A phenylalanine near the end of the target's chain offers an aromatic ring at one edge of a mostly helical site. The target is a putative Fis-like DNA-binding protein from Moraxella, and the binder is a 125-residue nanobody.

Target sequence: MIDYTKTPDQPLSVYVEHAVQKFFENADTEHAGRLYEVFLHDLEQSLFAATLRHTNGNQSKTAELLGMNRGTLRTKLKFHGLI

Starting nanobody: DVQLVESGGGLVQPGGSLRLSCAASGFTFDFYPMGWFRQAPGKEREFIGAINRGGTFAYYADSEQGRFTISRDNSKNTLYLQMNSLRPEDTAVYYCAKIKLLGTPQREPEDYDYWGQGTLVTVSS

Predicted complex (target, then binder):
């Protein structure tokens, strides 16, 4: 599983640019005007899930690592179905 | 011509396991989250769980935590449901479904626009 087009120092912005292109190639008209919402949803869900996994489900430590208010994090975790 | 085809259902004894598959075609599979639902006789469709488009995260209805595992193989356009410790009350037709709109909640039947025909799971001694 080696990706010859990627190096250890490729920035997140390169992956985001590719994801935006894929969005425009695949999204239908029902997704018009929803690019920001879709990407924010993906980002939050993935980031929160990965960080929760790292902390073994500890919401306080997760909020600390993310630099987020614990109440705000809890609300977003519920929205994403992570708790 | 979106198509979802479930398979792997059958008769199993209580305590047994089954792995369901959902073959997808007619859309870019890895662009969409996917969900599993079930419908017991005389009841409404019930959410089991959903998995994000990358397959790195799945979440479940509270009643199903610990027994069911959702996964996907985007290279094979296939969604999976591993069911363990099956009980008679798990008897139902199981459906896979494609999310309608990205960036939305994925827990209600109305959040999904395409469904398979279902595969029957019967848990009986």

Every structure and every verdict on binding here comes from computation, not measurement. Residues are numbered sequentially along each chain, not by an antibody scheme. Each variant is made from the running best, which at first is the starting nanobody.

## Variant 1: R53K, Y59F, P105Q

In the binder's CDR2, Arg53 forms a salt bridge with target Asp42 and Tyr59 rests on target Gly81, while Pro105 in CDR3 meets target Phe79. Would adopting R53K, Y59F and P105Q improve the design?

Yes, an improvement is predicted, and all three are carried forward. Lys53 keeps the salt bridge, Gln105 stays against Phe79, and Phe59 reaches target Leu82 as well as Gly81. Shedding the hydroxyl may suit this nonpolar spot, but the comparison cannot divide the credit.

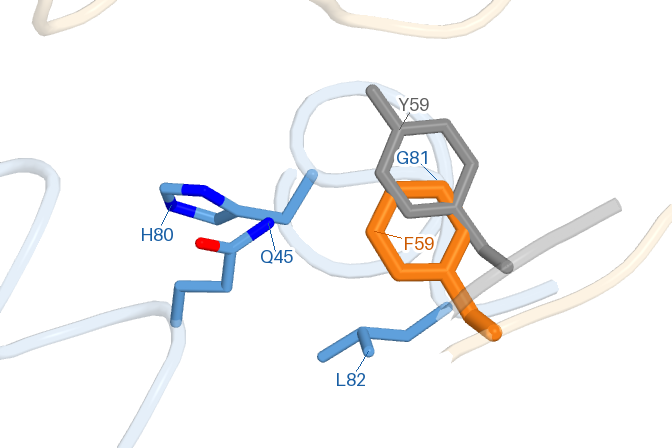
Y59F beside target Gln45, His80, Gly81 and Leu82, with the old side chain gray, the new one orange and target residues blue. Only one of the repeated predictions is pictured each time, with dashes for its possible hydrogen bonds; the discussion ignores those that don't recur across predictions.

## Variant 2: F57V

Phe57 in CDR2 lies against target Gln45, Ser46 and Ala49. Could F57V strengthen binding?

Yes, predicted binding rises, and Val57 is kept. It touches Gln45 and Ala49 but lets go of Ser46. A compact side chain may fit this helix face more comfortably than a ring.

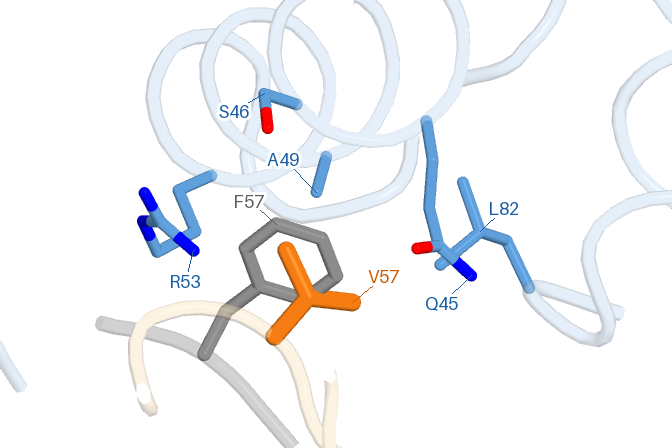
F57V with target Gln45, Ser46 and Ala49.

## Variant 3: K53R, V57F, F59Y

In CDR2, Lys53 pairs with target Asp42, Val57 meets target Gln45 and Ala49, and Phe59 covers target Gly81. Does restoring the starting residues through K53R, V57F and F59Y leave less affinity?

Yes, far less is predicted, so the running best stands. Arg53 still pairs with Asp42 and Phe57 adds target Leu82, but Tyr59 only grazes the surface. The larger side chains may seat the loop less well.

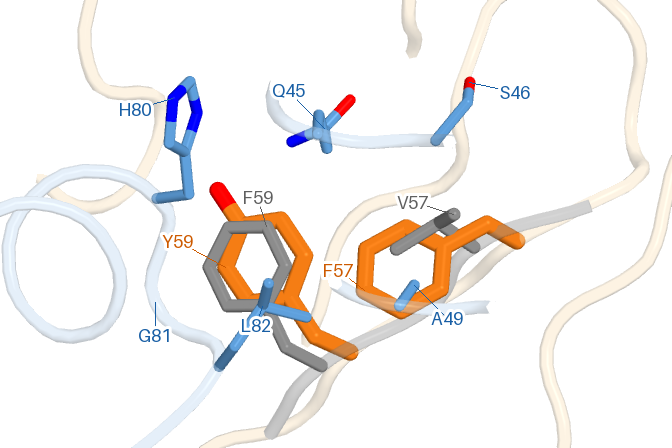
V57F and F59Y with target Gln45, Ala49, Gly81 and Leu82.

## Variant 4: F31H

Phe31 in CDR1 nestles among target Lys22, Phe23, Asn26 and Ala27. Is binding impaired by F31H?

Yes, predicted binding is severely impaired, and Phe31 stays. The variant has no reliable pose from which to read contacts. Histidine may be too polar for a patch that includes phenylalanine and alanine.

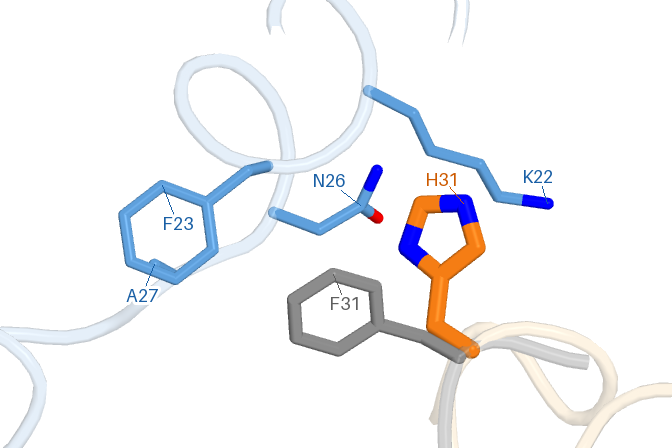
F31H laid onto the earlier pose, with target Lys22, Phe23, Asn26 and Ala27.

## Variant 5: Q105L

Gln105 in CDR3 leans on target Phe79. How does Q105L fare against the running best?

It fares far worse in the prediction and is dropped. Leucine looks a natural partner for an aromatic ring, yet no dependable complex emerges. Perhaps the position is partly exposed and benefits from glutamine's polar tip.

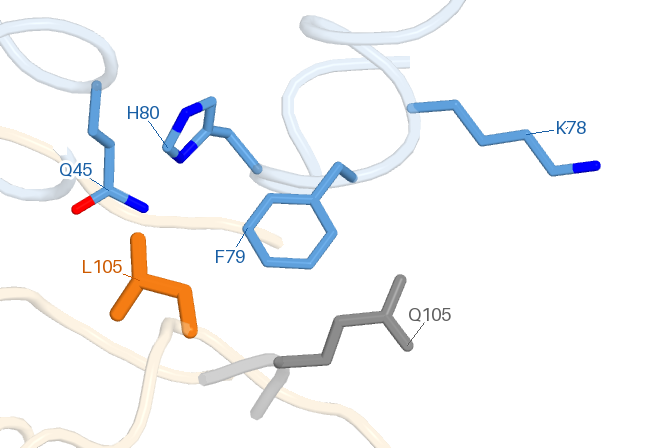
Q105L laid onto the earlier pose, with target Lys78, Phe79 and His80.

## Variant 6: D30Y, N52Y, T56V

Asp30 in CDR1 forms a salt bridge with target Lys22. In CDR2, Asn52 skims target Gln45 and Ser46, and Thr56 touches target Ile2. Are D30Y, N52Y and T56V together deleterious?

Yes, strongly so by prediction, and none is kept. Tyr52 gains a hydrogen bond to Gln45, but Tyr30 gives up the salt bridge and Val56 finds no lasting partner. Binder Phe31, Val57 and Leu101 also lose contacts, suggesting a disturbance across all three loops that cannot be pinned on one mutation.

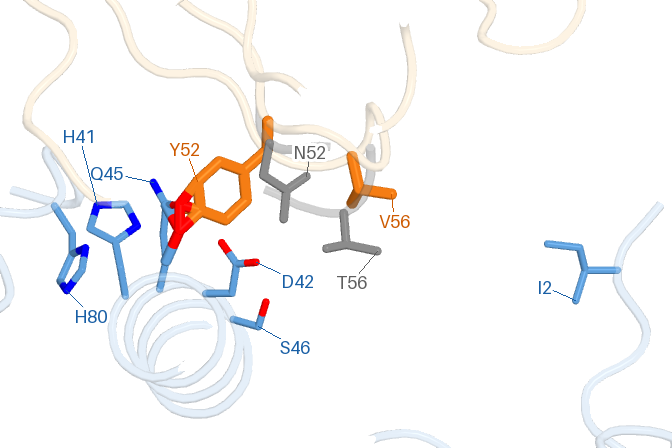
N52Y and T56V with target Ile2, Gln45 and Ser46.

## Variant 7: Q105P

Binder Gln105 sits against target Phe79, as the original proline did. Would going back with Q105P improve on the running best?

No, a large setback is predicted, and Gln105 remains. Proline now only brushes Phe79. Its short, rigid ring may lack the reach or flexibility needed here, although the leucine result suggests that reach alone is insufficient.

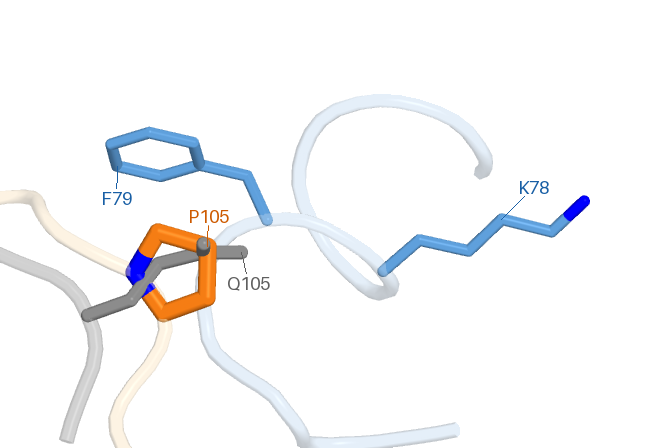
Q105P with target Lys78 and Phe79.

## Variant 8: F59S, L101K, L102W

Binder Phe59 covers target Gly81. In CDR3, Leu101 lies along target Glu30, His31 and Arg34, while Leu102 touches target His31 and Val38 and makes backbone hydrogen bonds to His31 and Arg34. Could F59S, L101K and L102W boost binding?

No, they are expected to reduce it sharply and are discarded. The binder can no longer be placed with confidence. A lost ring, a positive charge near Arg34 or extra bulk at position 102 could each contribute.

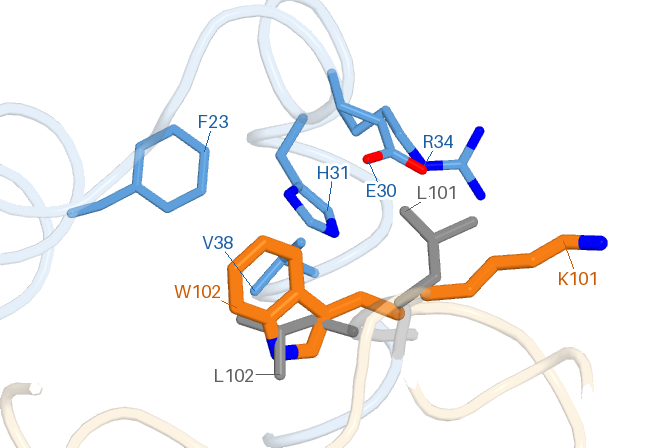
L102W and L101K with target Glu30, His31, Arg34 and Val38.

## Variant 9: L101R

Binder Leu101 spans target Glu30, His31 and Arg34. Does the L101R variant retain less affinity than the running best?

No, predicted affinity is about the same, and Leu101 stays. Arg101 rests against Arg34, bringing like charges close. Its long hydrocarbon stem may partly stand in for leucine, but the contacts do not explain why the change costs so little.

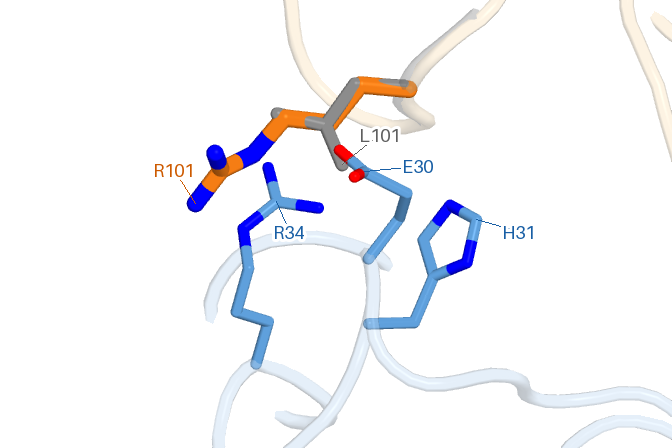
L101R with target Glu30, His31 and Arg34.

## Variant 10: F31M

Binder Phe31 occupies the patch formed by target Lys22, Phe23, Asn26 and Ala27. Does F31M impair binding?

No, modelled binding is preserved, though with no gain the running best is unchanged. Met31 keeps all these partners except Ala27. A flexible hydrophobic chain apparently replaces the ring better than polar histidine does.

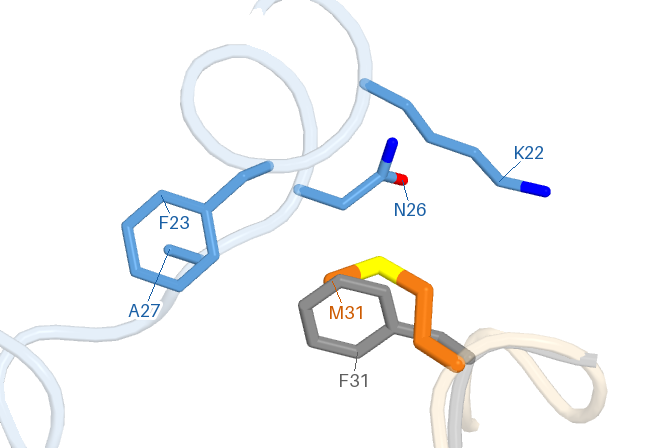
F31M with target Lys22, Phe23, Asn26 and Ala27.

## Variant 11: V57F, F59Y, Q105P

Binder Val57 touches target Gln45 and Ala49, while binder Phe59 and Gln105 meet target Gly81 and Phe79, respectively. How does a variant with V57F, F59Y and Q105P fare?

It is predicted to fare far worse and is set aside. Phe57 holds only Ala49, Tyr59 makes glancing contact, and Pro105 has no stable partner. This is the starting sequence plus R53K, so lysine alone seems unable to account for the gains so far.

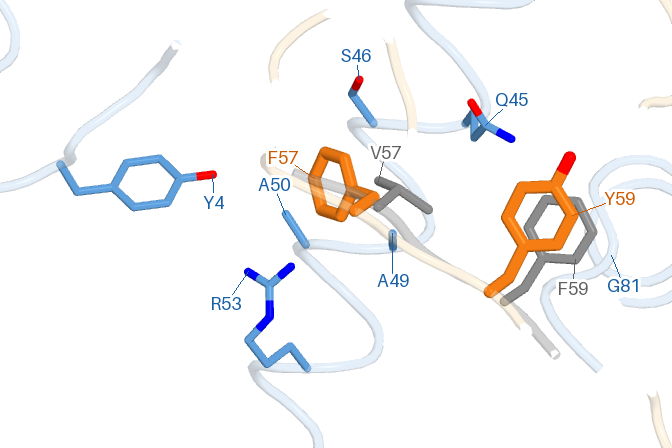
V57F and F59Y with target Gln45, Ser46, Ala49 and Gly81.

## Variant 12: T56N

Thr56 in CDR2 rests against Ile2, near the target's N-terminus. Is T56N deleterious to binding?

No, it is computed to be advantageous and joins the running best. Asn56 trades the Ile2 contact for a hydrogen bond to target Ser46. Its amide probably reaches a hydroxyl that the shorter threonine cannot.

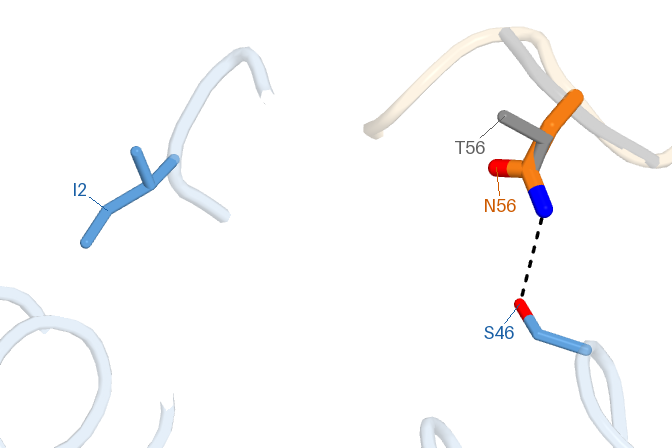
T56N with target Ile2 and Ser46.

## Variant 13: L102Q

Binder Leu102 contacts target His31 and Val38, with backbone hydrogen bonds to target His31 and Arg34. Would switching to L102Q improve the design?

Yes, the prediction improves, and Gln102 is carried forward. Its own contacts match leucine's, but binder Arg107 gains hydrogen bonds to the backbone of target Lys78 and Phe79, while binder Phe31 leaves target Lys22. The benefit may come from CDR3 settling differently.

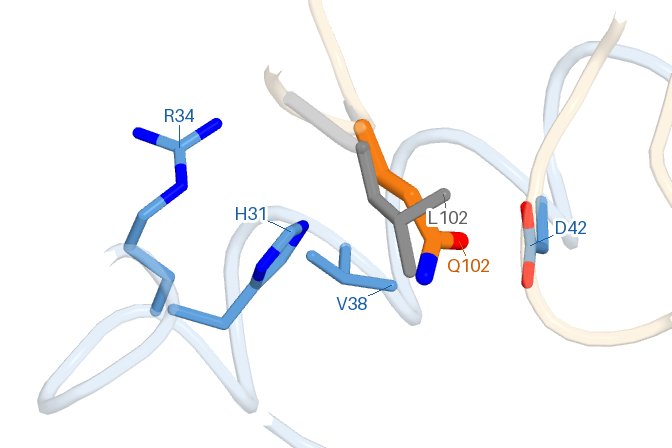
L102Q with target His31, Arg34, Val38 and Asp42.

## Variant 14: G103S

Gly103 in CDR3 passes lightly over target Arg34, Glu37, His41 and Phe79. Could G103S tighten binding?

No, predicted binding falls steeply, so glycine stays. Ser103 makes no consistent contact. Binder Thr104 gains packing against His41, but binder Gln102 loses target Val38 and its hydrogen bond to target His31, and binder Phe31 loses target Ala27. The loop may need a backbone shape that glycine adopts most easily.

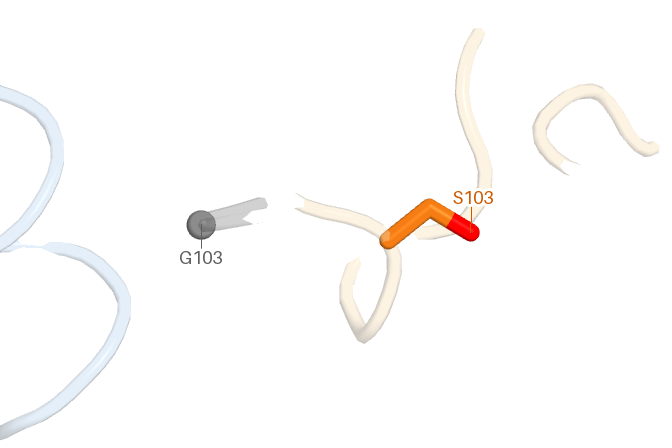
G103S with the old binder laid onto the new pose and no target residue near enough to draw.

## Variant 15: Q102Y

Binder Gln102 makes backbone hydrogen bonds to target His31 and Arg34 and lies against His31 and Val38. Does the Q102Y variant hold less affinity?

Yes, its computed affinity is far lower, and Gln102 remains. Tyr102 meets target Val38 and His41, but both hydrogen bonds vanish, as does the one between binder Thr104 and His41. New contacts from binder Tyr32 to target Glu30 and His31 do not compensate. The bulky ring probably displaces CDR3.

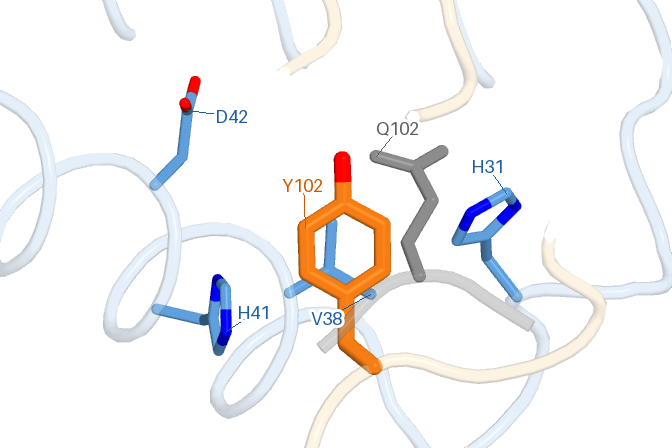
Q102Y with target His31, Val38, His41 and Asp42.

## Variant 16: G55L

Gly55 in CDR2 has no regular contact with the target. Is binding impaired by G55L?

Yes, heavily in the prediction, and the mutation is dropped. With no trustworthy pose, contacts offer no explanation. Leucine may crowd its surroundings or strain a turn that depends on glycine.

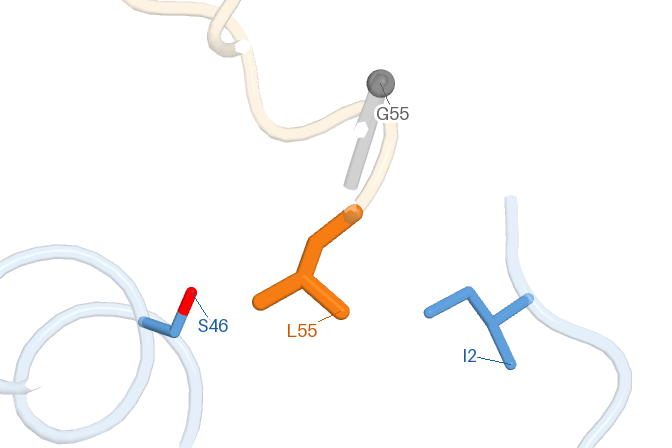
G55L laid onto the earlier pose, with target Ile2 and Ser46.

## Variant 17: F31I

Binder Phe31 now touches target Phe23, Asn26, Ala27 and His31. How does F31I compare with the running best?

It is predicted to fare worse, so Phe31 stays. Ile31 picks up target Lys22 but loses Phe23 and His31. Binder Arg107 also loses its hydrogen bonds, and binder Asp113 nears the like charge of target Glu30. Branched isoleucine may be too short to reach Phe23, which phenylalanine and methionine both touch.

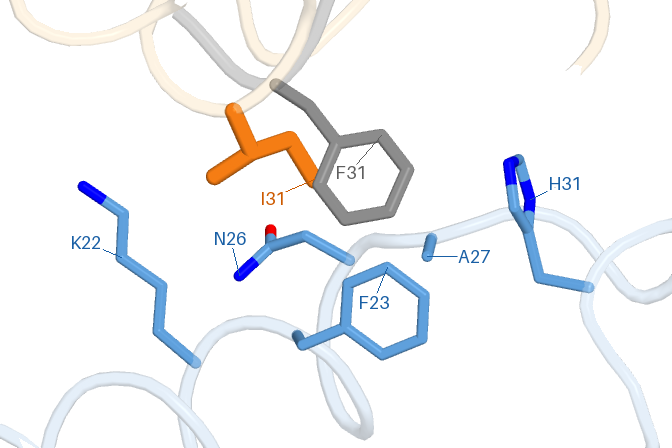
F31I with target Lys22, Phe23, Asn26, Ala27 and His31.

## Variant 18: F59Y

Binder Phe59 lies over target Gly81. Is F59Y on its own deleterious?

Yes, predicted binding weakens, and Phe59 is retained. Tyr59 still covers Gly81, so the contacts do not explain the loss. Its hydroxyl may give up water without finding a hydrogen-bond partner.

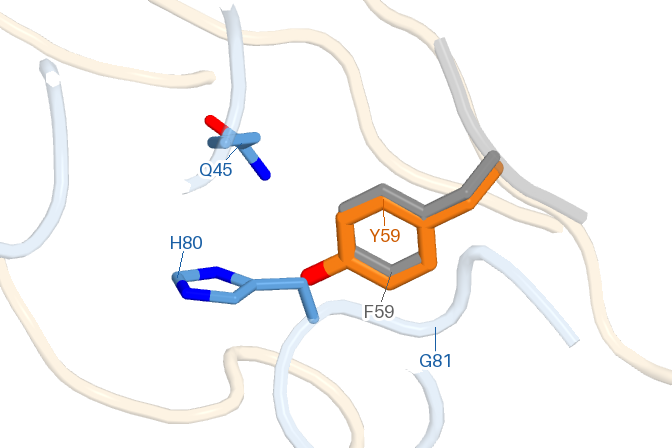
F59Y with target Gln45, His80 and Gly81.

## The overall best

The best design is variant 13, which carries R53K, T56N, F57V, Y59F, L102Q and P105Q. It is predicted to bind far better than the starting nanobody, with a confidently modelled interface.

Final sequence: DVQLVESGGGLVQPGGSLRLSCAASGFTFDFYPMGWFRQAPGKEREFIGAINKGGNVAFYADSEQGRFTISRDNSKNTLYLQMNSLRPEDTAVYYCAKIKLQGTQQREPEDYDYWGQGTLVTVSS

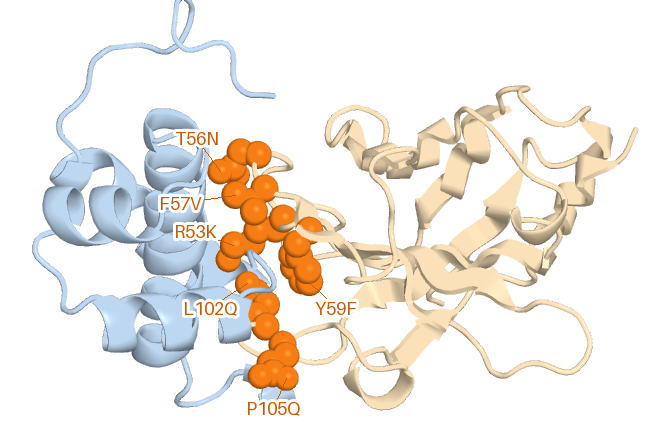
The whole final complex, with the target pale blue, the binder pale orange and side chains that differ from the start as orange spheres.

## What this target wants

In CDR1, the predictions favor a long hydrophobic side chain at position 31, phenylalanine or methionine, that reaches target Phe23. Around it, binder Thr28, Asp30 and Tyr32 make polar links to target Asn26, Lys22 and Asp28, respectively, though none is tested alone.

In CDR2, they favor asparagine at 56 for target Ser46, compact valine at 57 for target Gln45 and Ala49, and phenylalanine at 59 over target Gly81. Either lysine or arginine at 53 pairs with target Asp42.

In CDR3, they favor glutamine at 102, with its backbone bonds to target His31 and Arg34 intact, and glutamine at 105 against target Phe79. Binder Thr104 and Arg107 add hydrogen bonds, and position 101 accepts leucine or arginine.

The predictions discourage histidine or isoleucine at binder position 31, aromatic bulk at 57 or 102, tyrosine at 59, and leucine or proline at 105. They also favor leaving binder Gly55 and Gly103 alone, however little these residues touch the target.